Designing a nanobody against ribosome-binding factor A

The target is bacterial ribosome-binding factor A: MSQGSRRERVADLLRSELSELLTRTVKDPGLGFVTLTRVDLTADLQHARVYYTCIGDQQACQNSAKALERAAPFLRRQIGKRLHLKRIPELRFNFDESIGHHERIQELLDGLGLSAQANQATLNDDDAE

The starting nanobody, numbered sequentially along its chain: QVQLQESGGGLVQAGGSLRLSCAKSGRNFRTIATGWFRQAPGKEREFVAAIRVNDDSTNYADSVKGRFTILRDKGMNTAYLQMNSLEPEDTAVYYCAAQAVEASDRDESYFWGQGTQVTVSS

A model of the two together, with the target as the first chain:
């Protein structure tokens, strides 16, 4: 528990710091709407898989992936400065497949629009909601 | 809680212009990016434009480049979509979206408006 808790705390700190760098510092027009969801660290802290989601069409999300790839060396350097880690992990960005029945998430987001239509059309419960 | 309200939609002739507004409200939040999406009947929702707050960089779908401009008002939590040279293919419900961090959370979330109808007639 405590060793897993320690790795978990470092992973959460990495996610938080990377998210701040992406939102405040990285200037890449392709980045778009990206959210970091989790970080998987190896036990030796040499590798970090940084998982993300994006919102947009397929082209926008492909642009986001490329922007993250371009930013990875810069982000690694900034993480090293901010966290004073003895070992600075290599960063790999992976689309988060666990959220990612991604088309299902888009269907849920699209459902918000259908809910608005239902509200306008007198909140019909025939769909057993 | 962050809430988004679109306005400015309506009926316009081809070649005309409209300006959509998206007002963001709520307490103690920081906006990371604002964007616009649209959904035409029978089609999937598609990305239109986005602007990032940290550097005002913009991104546009190819179908609207040169015709649409996304803007924001730094002091009023409002984003705009200026739409010029409108075509019938631009007919859709336009949704505002925001990526923001609320003070009670450390993580960003996405917020959506209810949409505003834009209809471009021939």
């Amino acid at each position: 528990m405590s060793q897993g808790s320690r790795r978990e705390r470092v992973a959460d700190l990495l996610r938080s710091e990377l998210s701040e760098l992406l939102t405040r510092t990285v200037k890449d027009p392709g980045l778009g709407f990206v959210t970091l969801t989790r970080v998987d660290l190896t036990a030796d802290l040499q590798h970090a898989r940084v998982y993300y989601t994006c919102i947009g069409d397929q082209q926008a999300c492909q642009n986001s992936a490329k922007a993250l790839e371009r930013a990875a060396p810069f982000l690694r350097r900034q993480i090293g400065k901010r966290l004073h880690l003895k070992r600075i992990p290599e960063l790999r960005f992976n689309f988060d497949e666990s959220i990612g029945h991604h088309e299902r998430i888009q269907e849920l987001l699209d459902g918000l629009g259908l809910s608005a239509q239902a509200n306008q059309a007198t909140l019909n419960d025939d769909d057993a909601e | 809680q962050v809430q988004l309200q679109e306005s400015g939609g309506g009926l316009v002739q081809a070649g005309g212009s409209l300006r959509l507004s998206c007002a963001k409200s709520g307490r103690n939040f920081r906006t990371i990016a604002t964007g616009w999406f649209r959904q035409a009947p029978g089609k999937e929702r598609e990305f239109v434009a986005a602007i990032r707050v940290n550097d005002d960089s913009t991104n546009y779908a190819d179908s609207v480049k040169g015709r649409f401009t996304i803007l924001r008002d730094k002091g009023m939590n409002t984003a705009y979509l200026q739409m010029n040279s409108l075509e019938p293919e631009d007919t859709a419900v336009y949704y505002c979206a925001a990526q923001a961090v609320e003070a009670s959370d450390r993580d960003e979330s996405y917020f959506w408006g209810q949409g505003t109808q834009v209809t471009v007639s021939s």

Nothing here is measured; every structure and outcome is predicted.

1. Problem: In the starting design, CDR1's G35 grazes target F33, and CDR3's E108 hydrogen-bonds to target S19. What do G35S and E108D do to the predicted strength of the complex? Solution: They weaken it. No reliable pose emerges. Serine may crowd the interface, or the shorter aspartate may sit poorly, but their effects cannot be separated.

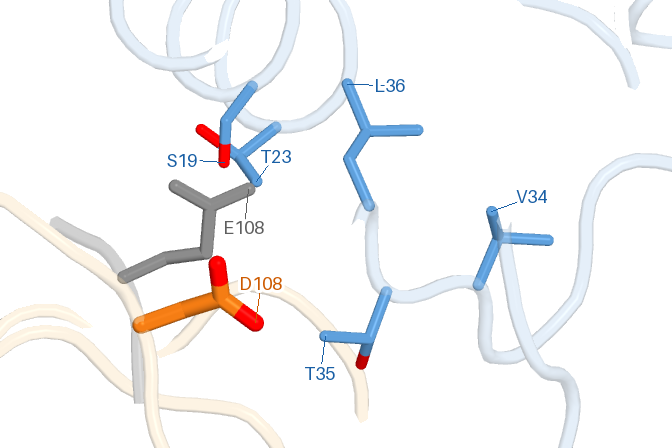
E108D beside target S19, T35 and L36, with the old side chain gray, the new one orange and target residues blue. In every panel, a dashed line is a polar contact in that particular model; the text counts only contacts that most of the models share.

2. Problem: V101 in CDR3 has no stable contact with the target. Is V101F positive, negative or null for predicted affinity? Solution: Negative. The nanobody cannot be placed with confidence, perhaps because the ring needs more room than valine does.

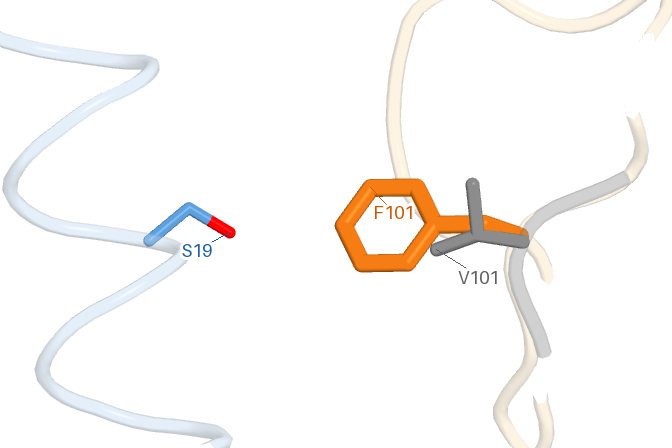
V101F laid onto the earlier design's pose, near target S19.

3. Problem: CDR1's A33 rests against target F33, while CDR3's E108 bonds to target S19. Will A33K and E108Q let the binder engage more strongly? Solution: No, less strongly, by prediction. The pose is uncertain. A long, charged lysine plausibly fits badly against the target's ring, though glutamine may share the blame.

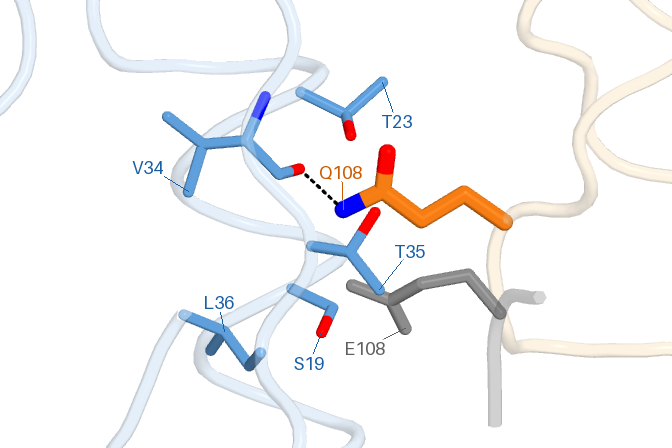
E108Q with target S19, T23 and V34 to L36.

4. Problem: CDR1's R30 lies against target R24, bringing like charges together. If we make R30I, do we lose affinity? Solution: Yes, predicted affinity falls. Although the repulsion is removed, no convincing pose results. This position may prefer a long, charged side chain to a branched hydrocarbon.

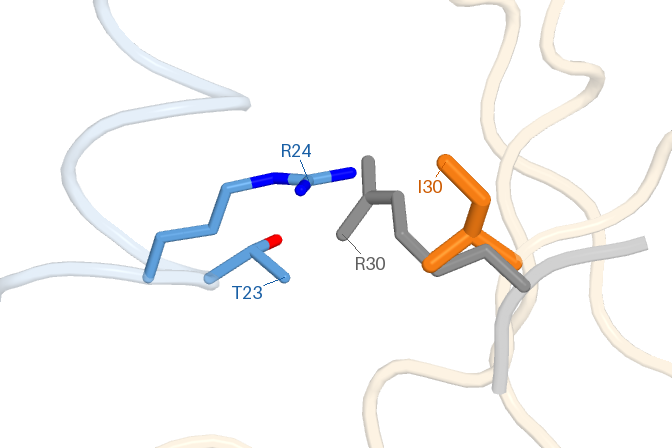
R30I beside target T23 and R24.

5. Problem: CDR2's S57 just brushes target P29. Does binding survive S57R intact? Solution: No, it is predicted to weaken. There is no dependable pose to inspect, but arginine may be too bulky beside this target loop.

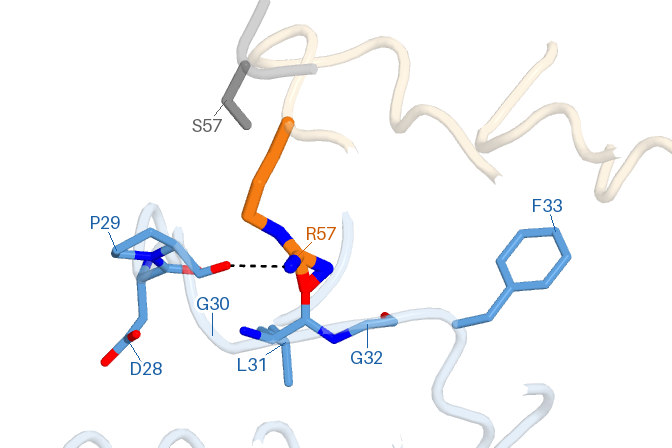
S57R and the target loop from D28 to F33.

6. Problem: CDR2's D55 touches target K27; CDR3's Q99 leans on target F33 and hydrogen-bonds to the V34 backbone. Relative to the working design, still the starting one, is the D55S, Q99N variant tighter or looser? Solution: Tighter, as computed, and it becomes the working design. Binder N99 keeps glutamine's contacts, while S55 only skims target K27. The pose shifts: binder R30, I32 and F37 gain contact with target T23, L31 and F33 respectively, while binder R30 leaves target R24 and binder D107 loses its salt bridge to target R15. The shorter amide may allow closer seating, but neither mutation is tested alone.

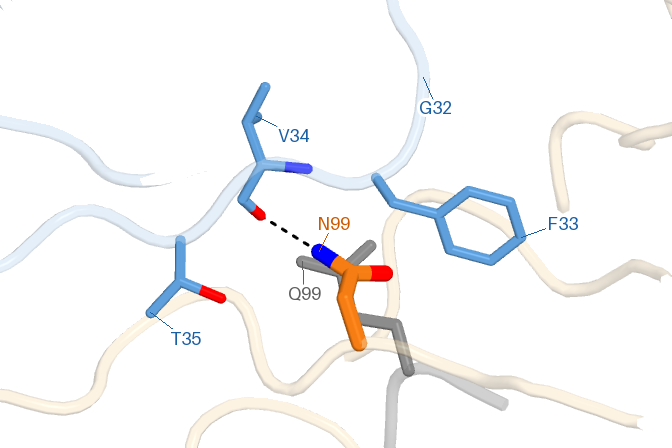
Q99N with target G32, F33, V34 and T35.

7. Problem: CDR3's Y110 nestles against target F33, C54 and I55, with hydrogen bonds to target T35, T53 and nearby backbone. What does Y110I do to the strength of the complex? Solution: It is predicted to weaken it. The pose becomes unreliable, probably because isoleucine offers neither tyrosine's broad ring nor its hydroxyl.

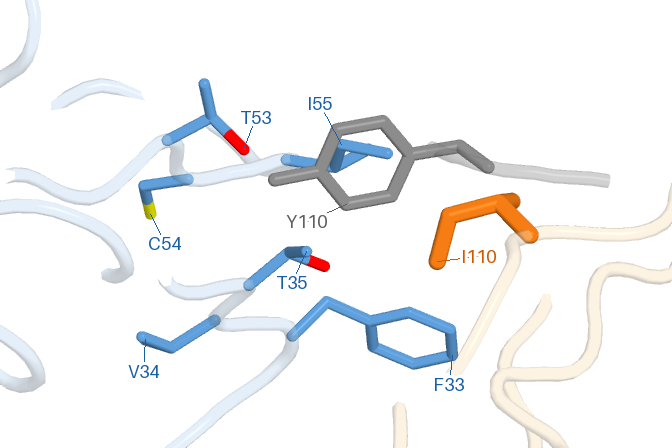
Y110I among target F33 to T35 and T53 to I55.

8. Problem: CDR3's V101 now touches target S19 and forms a backbone-to-backbone hydrogen bond with target L36. How does V101F rate for affinity here: positive, negative or null? Solution: Strongly negative, by prediction. Again no trustworthy pose appears. With this position close against the target, a ring could push the backbones apart.

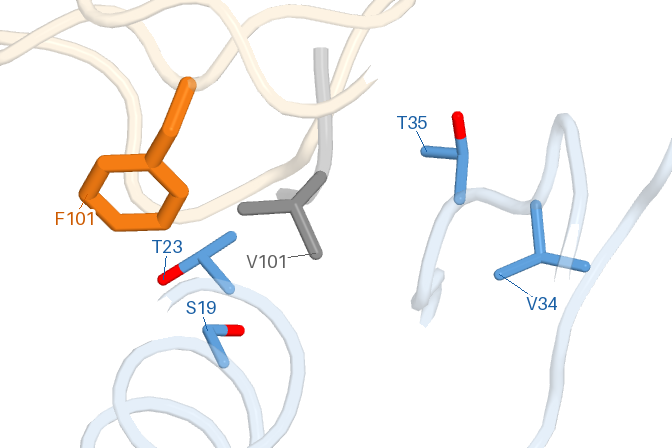
V101F laid onto the earlier design's pose, with target S19, T23, V34 and T35.

9. Problem: CDR1's R30 now forms a salt bridge with target E20 and contacts target T23. Will R30K let the binder engage more strongly? Solution: Yes, the prediction is stronger, and the mutation is kept. Lysine preserves both interactions and adds packing against target S19. Its slimmer tip may fit this helix better while still supplying positive charge.

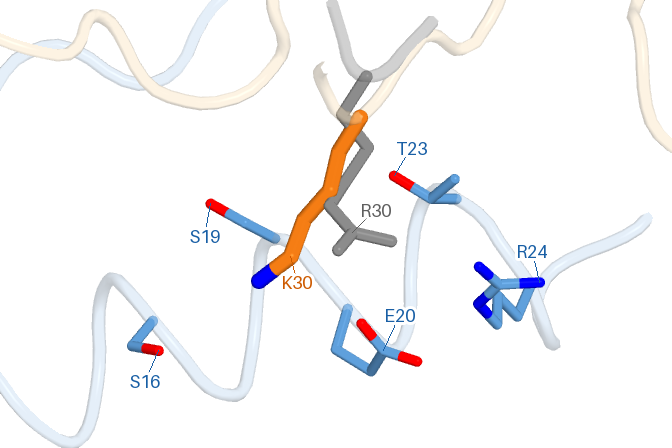
R30K beside target S19, E20, T23 and R24.

10. Problem: CDR1's G35 lightly touches target F33, and CDR3's Y110 packs and hydrogen-bonds around target T35 and T53. If we make G35K and Y110V, do we lose affinity? Solution: Yes, predicted affinity falls sharply. No clear pose remains. Losing tyrosine is a likely cause, as in design 7, and lysine may add crowding.

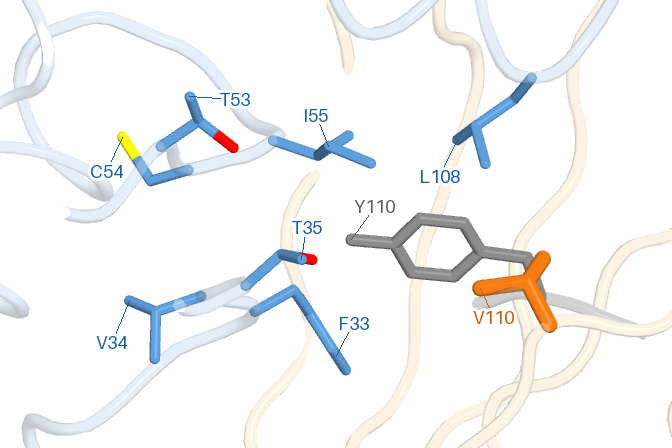
Y110V with target F33, T35, T53 and I55.

11. Problem: In the working design, CDR3's D107 and E108 make no lasting target contacts. Does binding survive D107N and E108M intact? Solution: Yes, and predicted binding improves greatly, so both are carried forward. Binder N107 hydrogen-bonds to target R15, and binder M108 settles against target S19, T35 and L36. In the shifted pose, binder K30 trades its salt bridge for contact with the like-charged target R24, and binder I32 moves from target L22 and L31 to T23. Turning idle acids into useful contacts probably outweighs the losses, though each mutation's share is unknown.

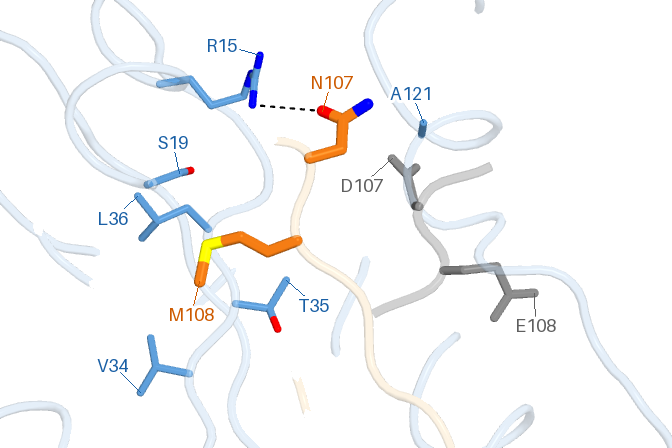
E108M and D107N near target R15, S19, T35 and L36, with the old binder laid onto the new pose.

12. Problem: CDR3's M108 sits among target S19, T35 and L36. Relative to the working design, is M108Y a tighter or a looser binder? Solution: Much looser, as modelled. Its placement is uncertain. The space between helix and strand may accept a flexible chain but not a rigid ring.

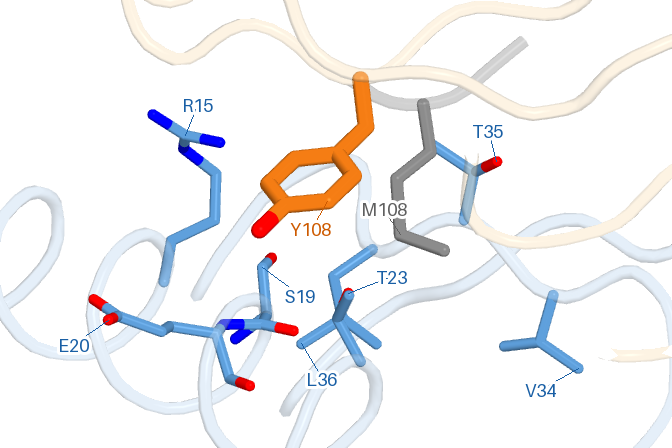
M108Y with target R15, S19, T35 and L36.

13. Problem: CDR2's A50 and CDR3's N99 both touch target F33, and the asparagine bonds to the target's V34 backbone. What do A50M and N99M do to the predicted strength of the complex? Solution: They weaken it greatly. Both methionines still reach target F33, but the backbone bond disappears and the pose shifts, also breaking binder R106's bond to target R15. Lost hydrogen bonding and added bulk at either position could be responsible.

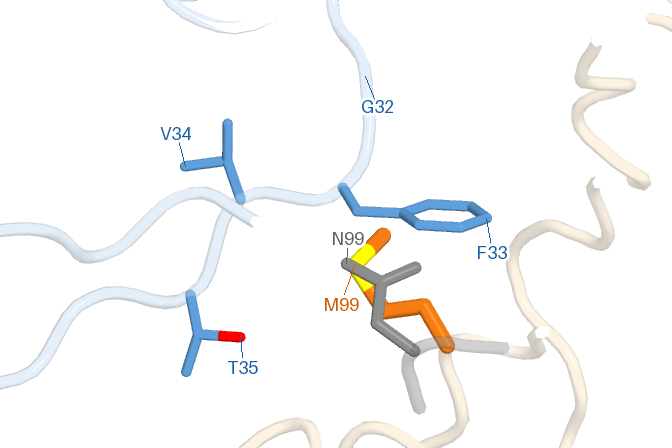
N99M beside target G32 to T35.

14. Problem: CDR2's S55 meets target K27, while CDR3's Y110 holds the target strands around T35 and T53. Are S55D and Y110V together positive, negative or null for predicted affinity? Solution: Heavily negative. No credible pose is found. Tyrosine's loss is again the likely cause, so this says little about restoring aspartate.

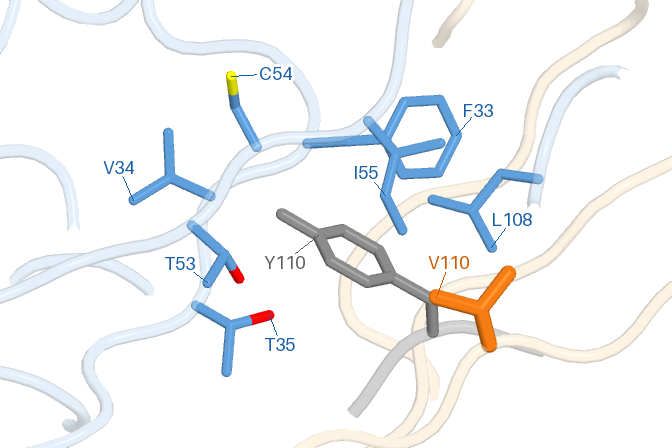
Y110V among target F33, T35, C54 and I55.

15. Problem: CDR1's T34 makes only glancing contact with target F33. Will T34M let the binder engage more strongly? Solution: Yes, computed binding strengthens, and the mutation joins the working design. Methionine itself hardly touches that ring, so its own contacts do not explain the gain. The effect may be indirect: the pose shifts, binder A97 and Y110 gain packing against target F33 and V34 respectively, and binder N99 bonds to target T35.

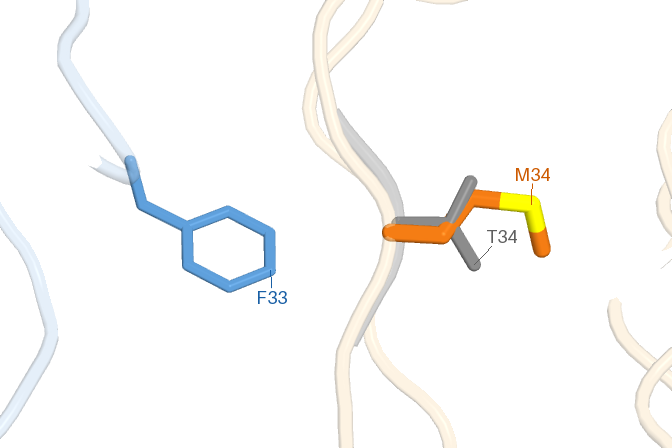
T34M beside target F33.

16. Problem: CDR2's R52 lies against target L31 and hydrogen-bonds to the target backbone at L22 and G32. If we make R52H, do we lose affinity? Solution: Yes, predicted affinity drops steeply. Histidine still touches target L31 and bonds to its backbone instead. The pose shifts, separating binder F47 from target G56 and D57. Histidine seems too short to bridge helix and loop as arginine does.

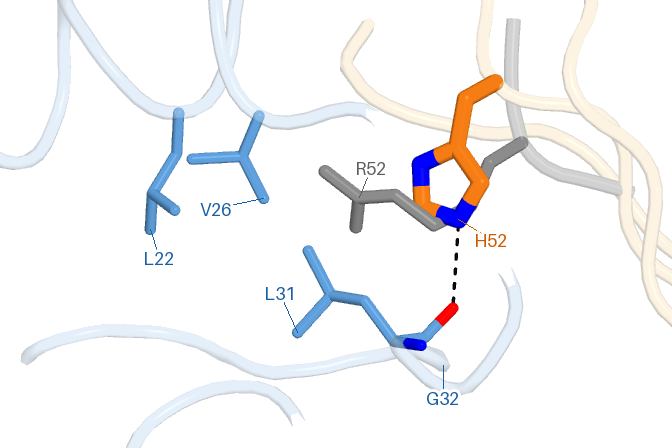
R52H with target L22, V26, L31 and G32.

The best overall is design 15, which carries R30K, T34M, D55S, Q99N, D107N and E108M. Its modelled interface is confident, and it is predicted to bind far better than the starting nanobody.

Its sequence: QVQLQESGGGLVQAGGSLRLSCAKSGRNFKTIAMGWFRQAPGKEREFVAAIRVNSDSTNYADSVKGRFTILRDKGMNTAYLQMNSLEPEDTAVYYCAANAVEASDRNMSYFWGQGTQVTVSS

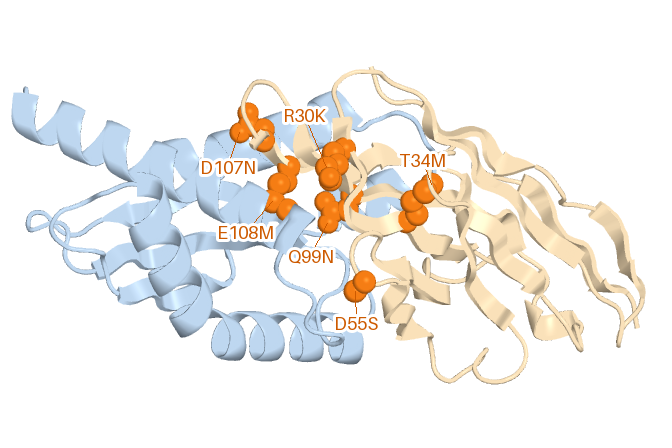
The final complex, with the target pale blue, the binder pale orange and side chains that differ from the start as orange spheres.

What does this target want from a binder? The predictions favor close packing around target F33, supplied by binder A33, A50, A97, N99 and Y110, together with hydrogen bonds to the target's backbone. On the binder, that means tyrosine at 110, a long arginine at 52 and probably a short amide at 99. Along the target helix, they favor lysine at binder position 30 and the pairing of neutral, polar N107 with flexible, hydrophobic M108. Methionine at binder position 34 appears to help indirectly.

The predictions disfavor aromatic rings at binder positions 101 and 108, branched aliphatic side chains at 30 and 110, histidine at 52 and arginine at 57. Enlarging the binder's small A33, G35 or A50 near target F33 also looks risky, although those mutations appear only alongside others.